The target is a NADAR family protein, with the sequence: MVLQFCDDEEEYGCFSNFSLHSFVLDGKIWSTGEHYYQAQKHTDHAYISESIRNVHAPGEAKKMAHHRNPRPDWEEDKDDVMRKVILAKFTQNTDLTDILLSTGSEVLVEDSPTDAYWGCGPDGDGENKLGRILMEVRSVIGLSQYWGPDILFNYYARDF

The starting design is a 64-residue minibinder: MKKPLRFLERLIKDVKKKFPNPITKEQFKSIDELMELAKKGDIDWLDVLDEMKEIIEELNKKER

Structure prediction before any mutation:
């Protein structure tokens, strides 16, 4: 069974990187997953990445990040950056933990007609990498019920 | 590809240590078979992770 989500959906809009759910990563507070994701493009320029973190809206974080080319190794890192975002967001917000686990074994798909890498793309055959990472984290969190969460979360973050 | 397989290998090893009961060996045989298929690229590594989750959920129902 497939569950499609997007940022304007009330129940599953929280799966979107644009959702207003904060978390702590790298010793700093991030307003949304989008803020962190976009800032990581520019970690070779601390002032720029810090400016992106401090903008109000995730759409502005995206626009600001676009003004400069990302760091040279960004394309190799972006999936692991998204994994960090999703793990932090869904483990540090217990209401989101519950929502994610409540989807059981449903296939999670980002309904994004303009993004064929992170979402379904214009033809519905995109790579859906965000949905895949959500399902990875759903399984890791589910397994953590039996090991203690720190061990499994550390393995996931360490190996990616 | 290599990163997910490394994660799975580590996880499978630790799961087997936690559930050493001989009765569970047969359930872990199916995981080993799926892992070999994932190494060949014949199945998605996420399928291995989901199957492991299902097995562990069943094992913990019996222990409660």
């Amino acid at each position: 069974m497939v569950l499609q989500f997007c940022d304007d959906e009330e129940e599953y809009g929280c799966f979107s990187n644009f959702s207003l759910h904060s978390f702590v990563l790298d010793g700093k507070i991030w307003s949304t997953g989008e803020h962190y994701y976009q800032a990581q493009k520019h970690t070779d320029h601390a002032y720029i990445s810090e400016s992106i973190r401090n903008v109000h809206a995730p759409g502005e974080a995206k626009k600001m990040a676009h003004h400069r080319n990302p760091r040279p190794d960004w394309e190799e890192d972006k999936d692991d950056v998204m994994r960090k975002v999703i793990l932090a967001k869904f483990t540090q917000n217990t209401d989101l933990t519950d929502i994610l686990l409540s989807t059981g074994s449903e296939v999670l798909v980002e309904d994004s007609p303009t993004d064929a890498y992170w979402g379904c793309g214009p033809d519905g055959d995109g790579e859906n990498k965000l949905g895949r990472i959500l399902m990875e984290v759903r399984s890791v969190i589910g397994l953590s019920q039996y090991w203690g969460p720190d061990i499994l979360f550390n393995y996931y973050a360490r190996d990616f | 590809m290599k990163k997910p397989l490394r994660f799975l290998e580590r996880l499978i090893k630790d799961v087997k240590k936690k559930f050493p009961n001989p009765i569970t060996k047969e359930q872990f045989k199916s995981i080993d078979e799926l892992m070999e298929l994932a190494k060949k690229g014949d199945i998605d590594w996420l399928d291995v992770l989901d199957e492991m989750k299902e097995i562990i959920e069943e094992l913990n129902k019996k222990e409660r």

All structures and outcomes described here are computed predictions of the binding interface, not measurements.

## Positions 3, 7 and 44

With phenylalanine in place of Lys3, proline in place of Phe7 and asparagine in place of Asp44 in the binder, predicted binding is reduced. No reliable complex emerges. The mutations remove side chains that form salt bridges with target Asp80 and Arg132, along with a ring lying against target Tyr155, Tyr156 and Phe160. Any of these losses could be responsible, and the starting design remains the parent.

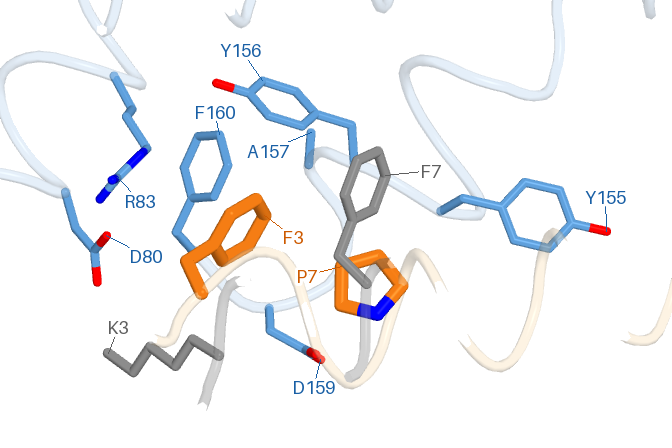
Binder Pro7 and Phe3 near target Asp80, Tyr155 and Phe160, with old side chains gray, new ones orange and target residues blue. In every panel, a dashed line is a polar contact in that particular model; the discussion ignores those that don't recur across predictions.

## Position 19

Tryptophan in place of Phe19, in a binder loop, is predicted to be helpful. Phenylalanine only grazes target Trp147, whereas tryptophan rests against it, probably because the larger ring spans the gap. This candidate becomes the parent.

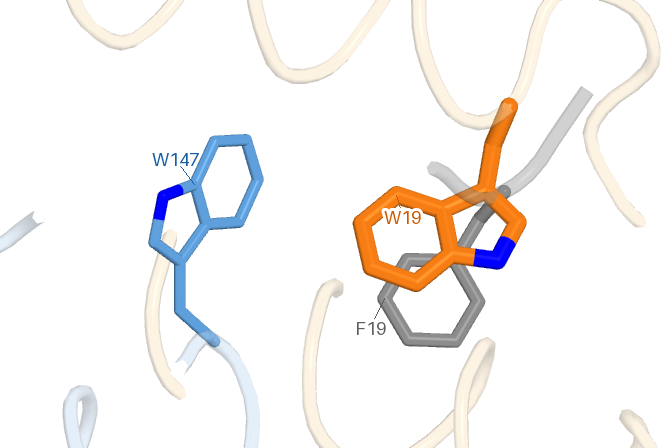
Tryptophan at binder position 19, beside target Trp147.

## Position 4

Lysine in place of Pro4 reduces predicted binding. The proline, early in the binder's first helix, contacts target Phe160; the mutant cannot be placed with confidence. A positive charge may be unwelcome near target Arg83.

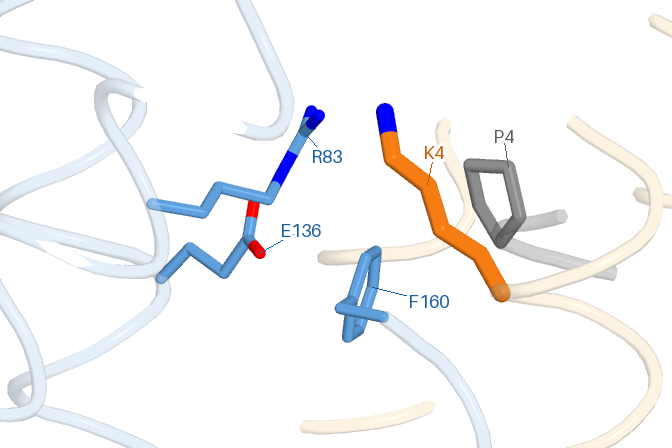
Lysine at binder position 4, with target Arg83 and Phe160.

## Positions 10 and 15

Isoleucine in place of Arg10, with alanine in place of Val15, is predicted to be harmful. The binding geometry becomes uncertain. Isoleucine cannot reproduce arginine's salt bridge to target Asp159, and alanine offers target Trp147 less surface than valine does. Either could contribute.

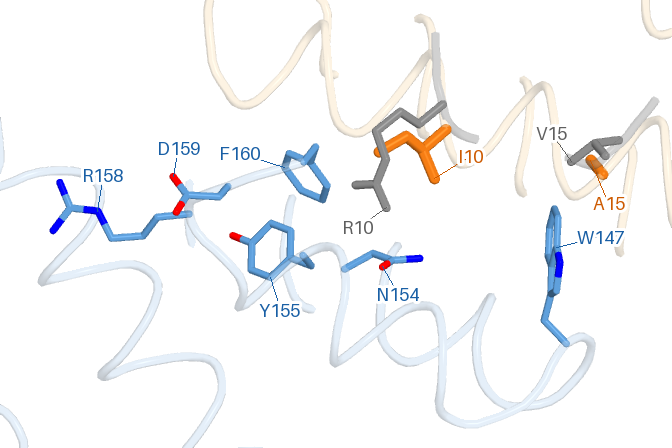
New binder residues Ile10 and Ala15, with target Trp147, Tyr155 and Asp159.

## Position 57

Predicted binding is greatly reduced by proline in place of Glu57. The glutamate lies against target Tyr146, and no dependable arrangement is found for the mutant. Lacking a backbone amide hydrogen, proline probably disrupts the binder's third helix.

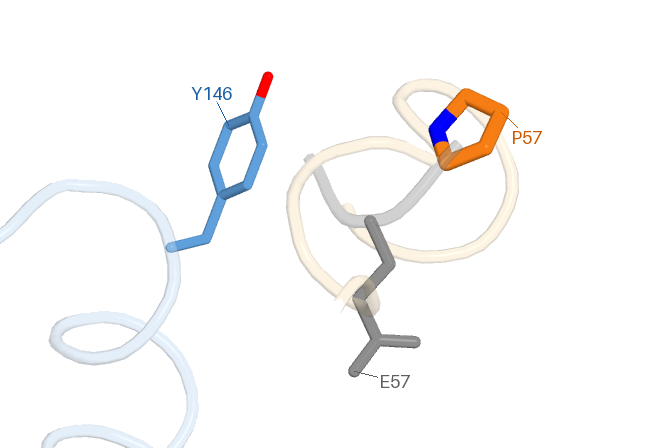
Proline at binder position 57, beside target Tyr146.

## Position 14

Glutamate in place of Asp14 greatly improves predicted binding. Aspartate, in the first helix, already touches target Trp147 and Tyr155 and hydrogen-bonds to the latter. Glutamate keeps these interactions, reaches target Ile151 and adds a backbone hydrogen bond with Trp147. Since the charge is the same, the extra methylene's reach is the likely advantage.

Elsewhere, binder Phe7 gains contact with target Val140 and a backbone hydrogen bond with target Asp159, although binder Asp50 loses its bond to target Ser139. The mutation is carried forward.

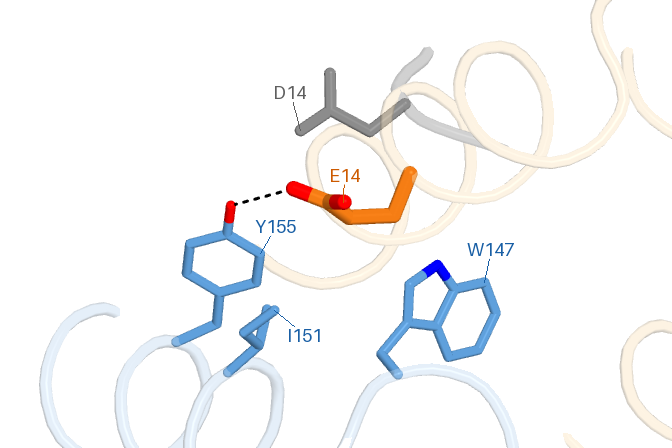
Glutamate at binder position 14, among target Trp147, Ile151 and Tyr155.

## Positions 3 and 10

A candidate with methionine in place of Lys3 and isoleucine in place of Arg10 has reduced predicted binding. Isoleucine still meets target Tyr155, but methionine finds no lasting partner. The salt bridges to target Asp80 and Asp159 disappear, and binder Pro4 and Phe7 leave target Phe160, suggesting that one or both charges help seat this helix.

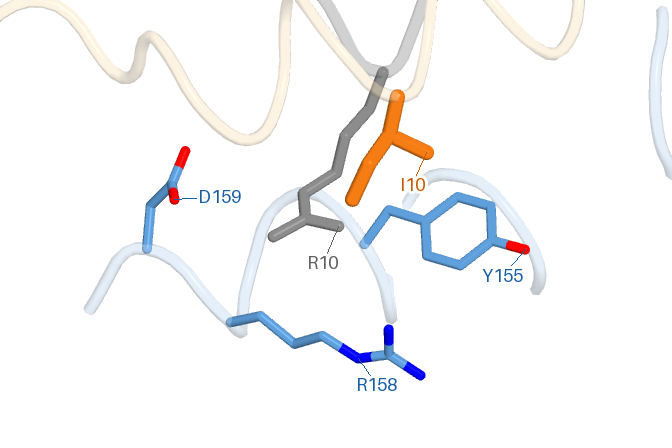
Isoleucine at binder position 10, with target Tyr155, Arg158 and Asp159.

## Position 49

Valine in place of Leu49 is predicted to be very harmful. Leucine extends from the third helix to target Ser139, while the mutant has no well-defined binding mode. Shorter and branched near the backbone, valine may both leave a gap and weaken the helix.

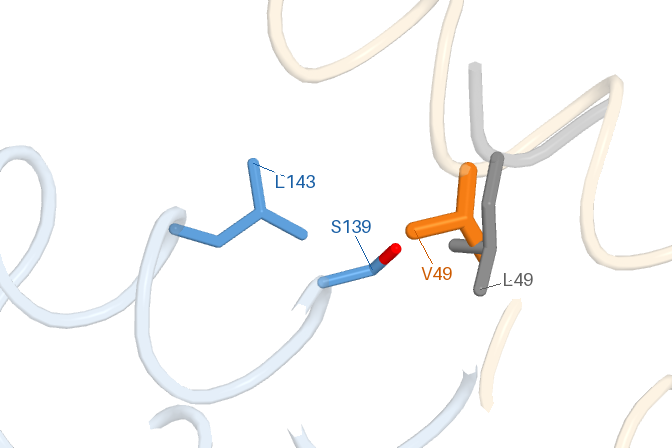
Valine at binder position 49, near target Ser139 and Leu143.

## Position 3

Glycine in place of Lys3 leaves predicted binding essentially unchanged. The salt bridge to target Asp80 goes, and contact with target Phe160 becomes marginal, while binder Leu49 gains contact with target Glu136. This bridge therefore appears dispensable, perhaps because it lies near a flexible chain end. The parent is retained.

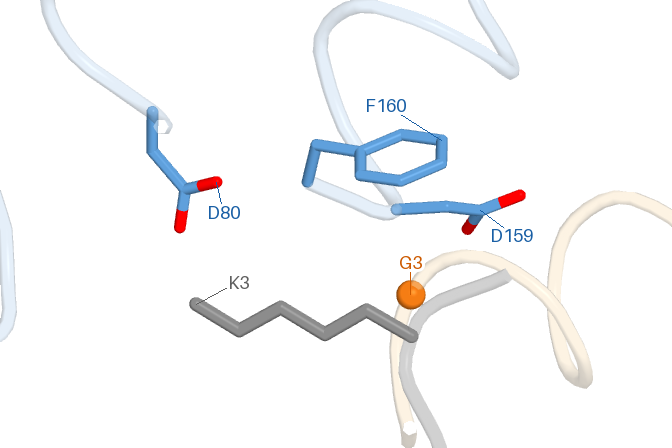
Glycine at binder position 3, with target Asp80, Asp159 and Phe160.

## Positions 10, 14 and 18

Together, asparagine in place of Arg10, aspartate in place of Glu14 and arginine in place of Lys18 sharply reduce predicted binding. Asparagine loses the salt bridge to target Asp159, and aspartate gives up target Ile151 and the backbone bond with Trp147. Arginine keeps neither lysine's hydrogen bond to the backbone of target Tyr146 nor its packing there. Reversing the earlier gain at position 14 probably explains part of the decline.

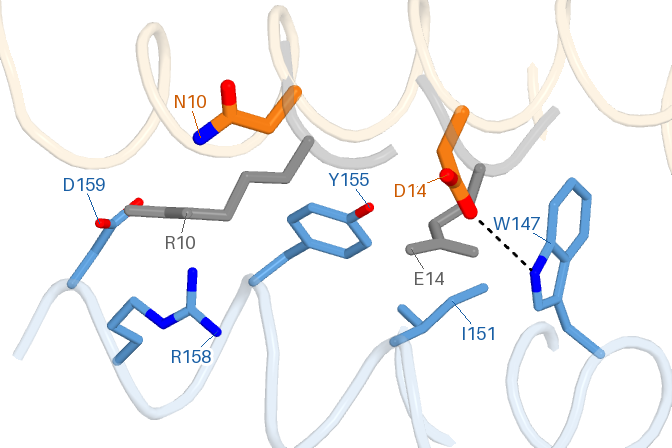
New binder residues Asp14 and Asn10, with target Trp147, Tyr155 and Asp159.

## Lysine at position 14

Lysine in place of Glu14 is predicted to be strongly harmful. No convincing complex results. Lysine's ammonium group cannot accept hydrogen bonds, so it probably fails to replace glutamate beside the hydroxyl of target Tyr155.

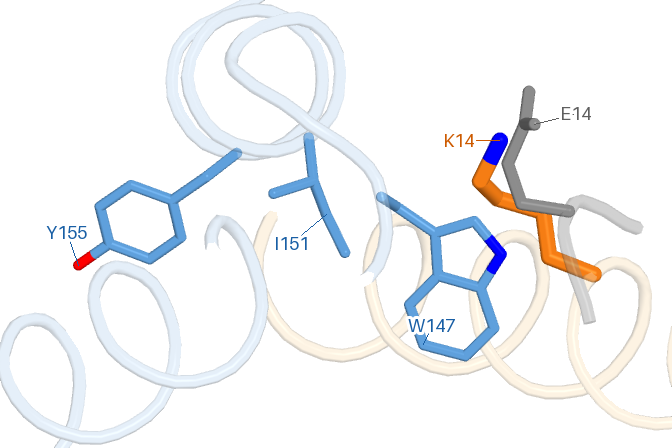
Lysine at binder position 14, with target Trp147, Ile151 and Tyr155.

## Positions 4, 6 and 46

Predicted binding is much reduced with arginine in place of Pro4, lysine in place of Arg6 and phenylalanine in place of Leu46. The original residues touch, respectively, target Phe160, Asp159 and the patch formed by Arg132, Met135 and Glu136. Positive charge at position 4 or crowding at 46 might interfere, but the modelled complex is too uncertain to tell.

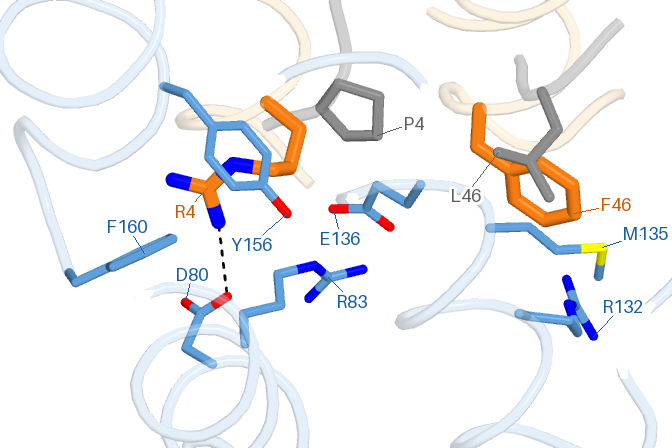
New binder residues Arg4 and Phe46, with target Arg83, Met135, Glu136 and Phe160.

## Positions 35 and 56

Tyrosine in place of Met35, combined with valine in place of Ile56, is predicted to be helpful. Position 35, in the second helix, has no persistent target contact before or after. Valine keeps isoleucine's contacts with target Tyr146 and Trp147 and adds Leu143, perhaps letting the third helix settle closer. Neither mutation can be credited alone, and both enter the parent.

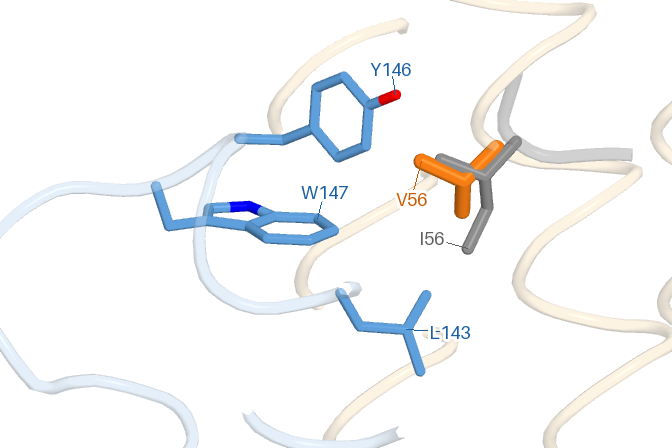
Valine at binder position 56, with target Leu143, Tyr146 and Trp147.

## Position 45

With tyrosine in place of Trp45, predicted binding is greatly reduced. Tryptophan lies against target Glu136 and Phe160. Tyrosine gains a hydrogen bond to Glu136 but loses Phe160, as do binder Lys3 and Pro4. The broad indole ring may support the surrounding packing in a way the smaller phenol cannot.

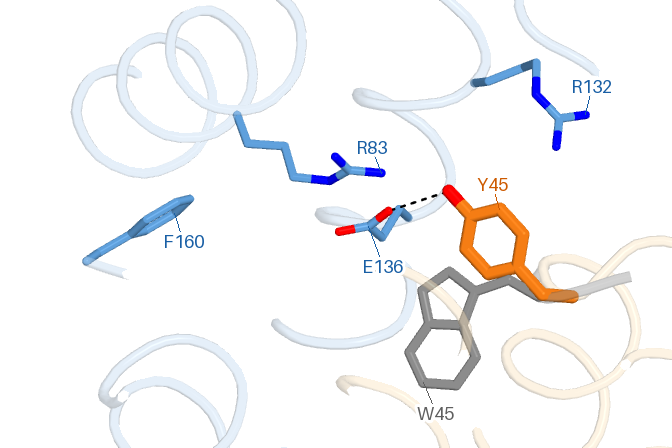
Tyrosine at binder position 45, with target Glu136 and Phe160.

## Lysine at position 57

Lysine in place of Glu57 is predicted to be harmful. It actually meets target Tyr146 more fully than glutamate does, so the local contact does not explain the result. Distant losses may matter: binder Arg6 leaves target Asp159, and binder Phe7 loses its backbone bond to that residue.

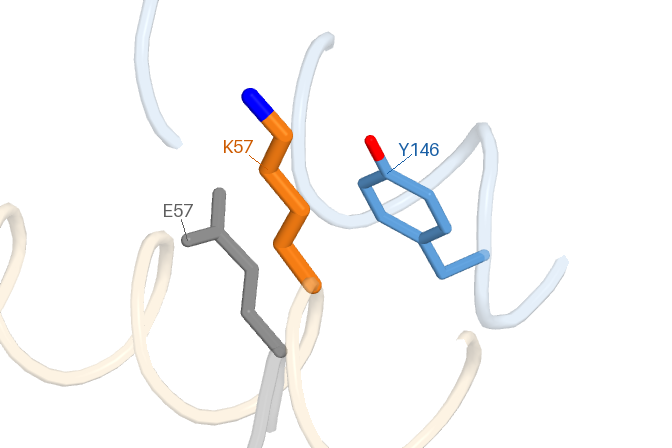
Lysine at binder position 57, beside target Tyr146.

## Positions 4, 38 and 57

Glutamate in place of Pro4, leucine in place of Ala38 and lysine in place of Glu57 together improve predicted binding. Glutamate preserves contact with target Phe160 and may complement nearby target Arg83. Leucine stays off the interface, lysine only brushes target Tyr146, and binder Lys53 gains a hydrogen bond to target Ser139.

Because Lys57 alone is unfavorable, the benefit presumably comes from the other mutations or from the combination. All three are carried forward.

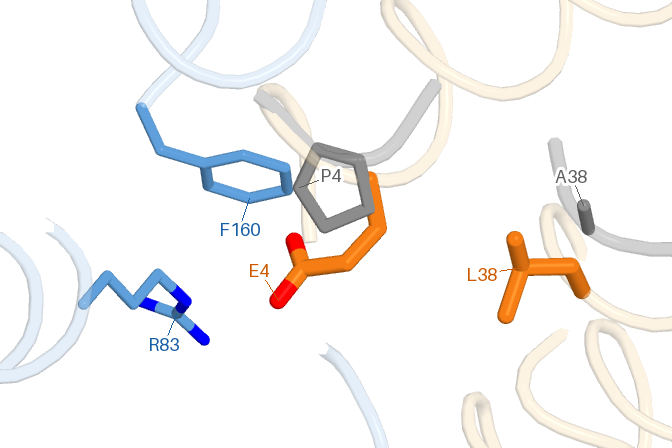
New binder residues Glu4 and Leu38, shown with target Arg83 and Phe160.

## Positions 7, 10 and 53

The combination of tryptophan in place of Phe7, tyrosine in place of Arg10 and isoleucine in place of Lys53 is predicted to be very harmful. Both new rings meet target Ile151 and Asn154, abandoning the bonds to Asp159, which suggests a displaced first helix. Isoleucine keeps lysine's packing but cannot replace its hydrogen bond to target Ser139. The individual costs are unresolved.

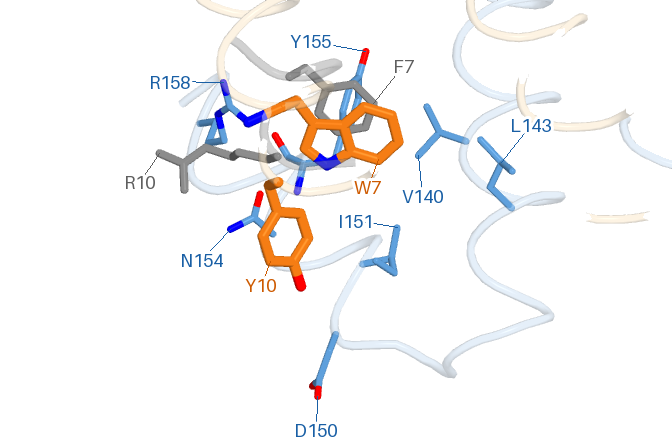
New binder residues Trp7 and Tyr10, with target Val140, Ile151, Asn154 and Tyr155.

## Position 53

Glutamate in place of Lys53 greatly reduces predicted binding. It removes a like-charge pairing with target Arg138 and still hydrogen-bonds to target Ser139, but loses target Leu143. Binder Lys18 also leaves target Tyr146. Packing by lysine's long hydrocarbon stem apparently outweighs the repulsion at its tip.

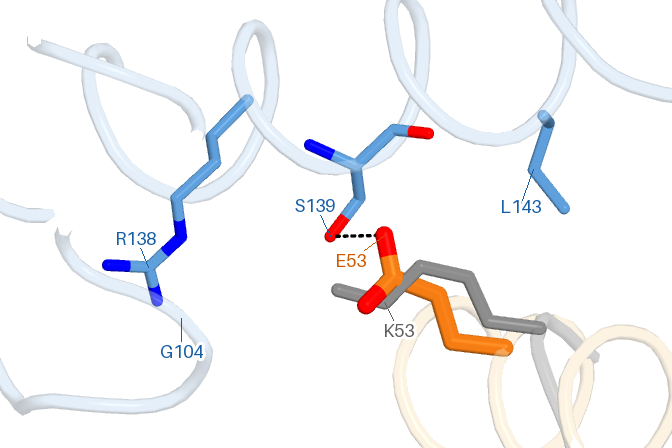
Glutamate at binder position 53, with target Arg138, Ser139 and Leu143.

## Glutamine at position 14

Predicted binding is reduced by glutamine in place of Glu14. Although similar in length, glutamine keeps only the packing against target Trp147, losing the hydrogen bonds to it and to Tyr155. Taken with aspartate and lysine, this suggests that the site favors both reach and a carboxylate.

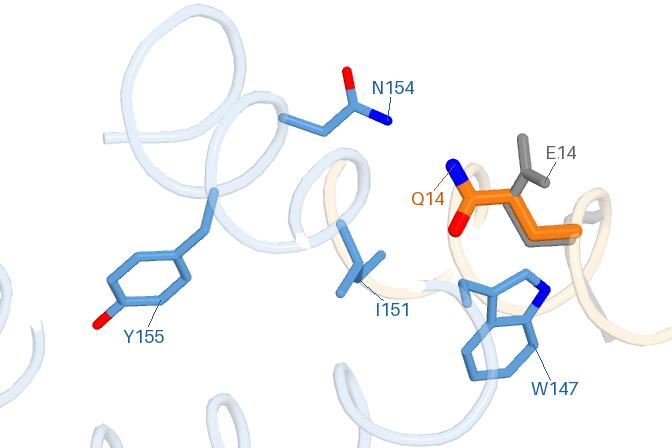
Glutamine at binder position 14, with target Trp147 and Tyr155.

## What the target favors

The best design carries Glu4, Glu14, Trp19, Tyr35, Leu38, Val56 and Lys57. Its interface is confidently modelled, and its predicted binding is greatly improved over the start.

Its sequence is: MKKELRFLERLIKEVKKKWPNPITKEQFKSIDELYELLKKGDIDWLDVLDEMKEIVKELNKKER

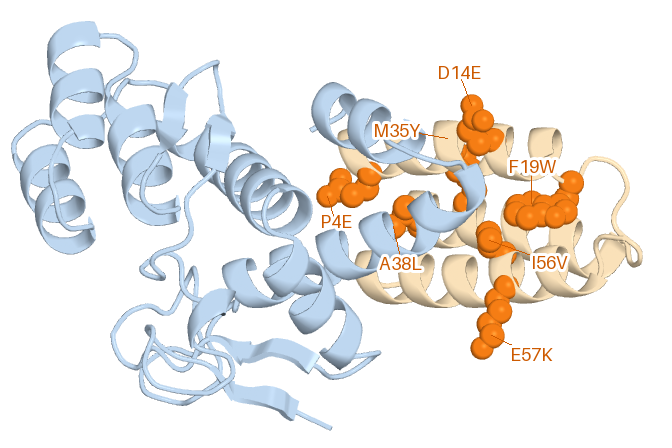
The final complex, with the target pale blue, the binder pale orange and mutated side chains as orange spheres.

The predictions favor a binder that surrounds target Tyr146 and Trp147, using a large aromatic ring at position 19 supported by Val15, Lys18 and Val56. Glutamate at binder position 14 links target Trp147 to Tyr155, while binder Phe7 and Arg10 engage target Tyr155 and Asp159, though that pair is tested only in combined mutations. Along the target helix from Glu136 to Leu143, the preferred binder residues are tryptophan at 45, leucine at 49 and lysine at 53. The salt bridge from binder Lys3 appears optional.

In the binder, the predictions disfavor shortening, neutralizing or reversing the charge of Glu14, smaller side chains at 45 and 49, an acid at 53, positive charge at 4 and proline within the third helix. An added hydrogen bond or a relieved repulsion is not expected to help when it costs the surrounding packing.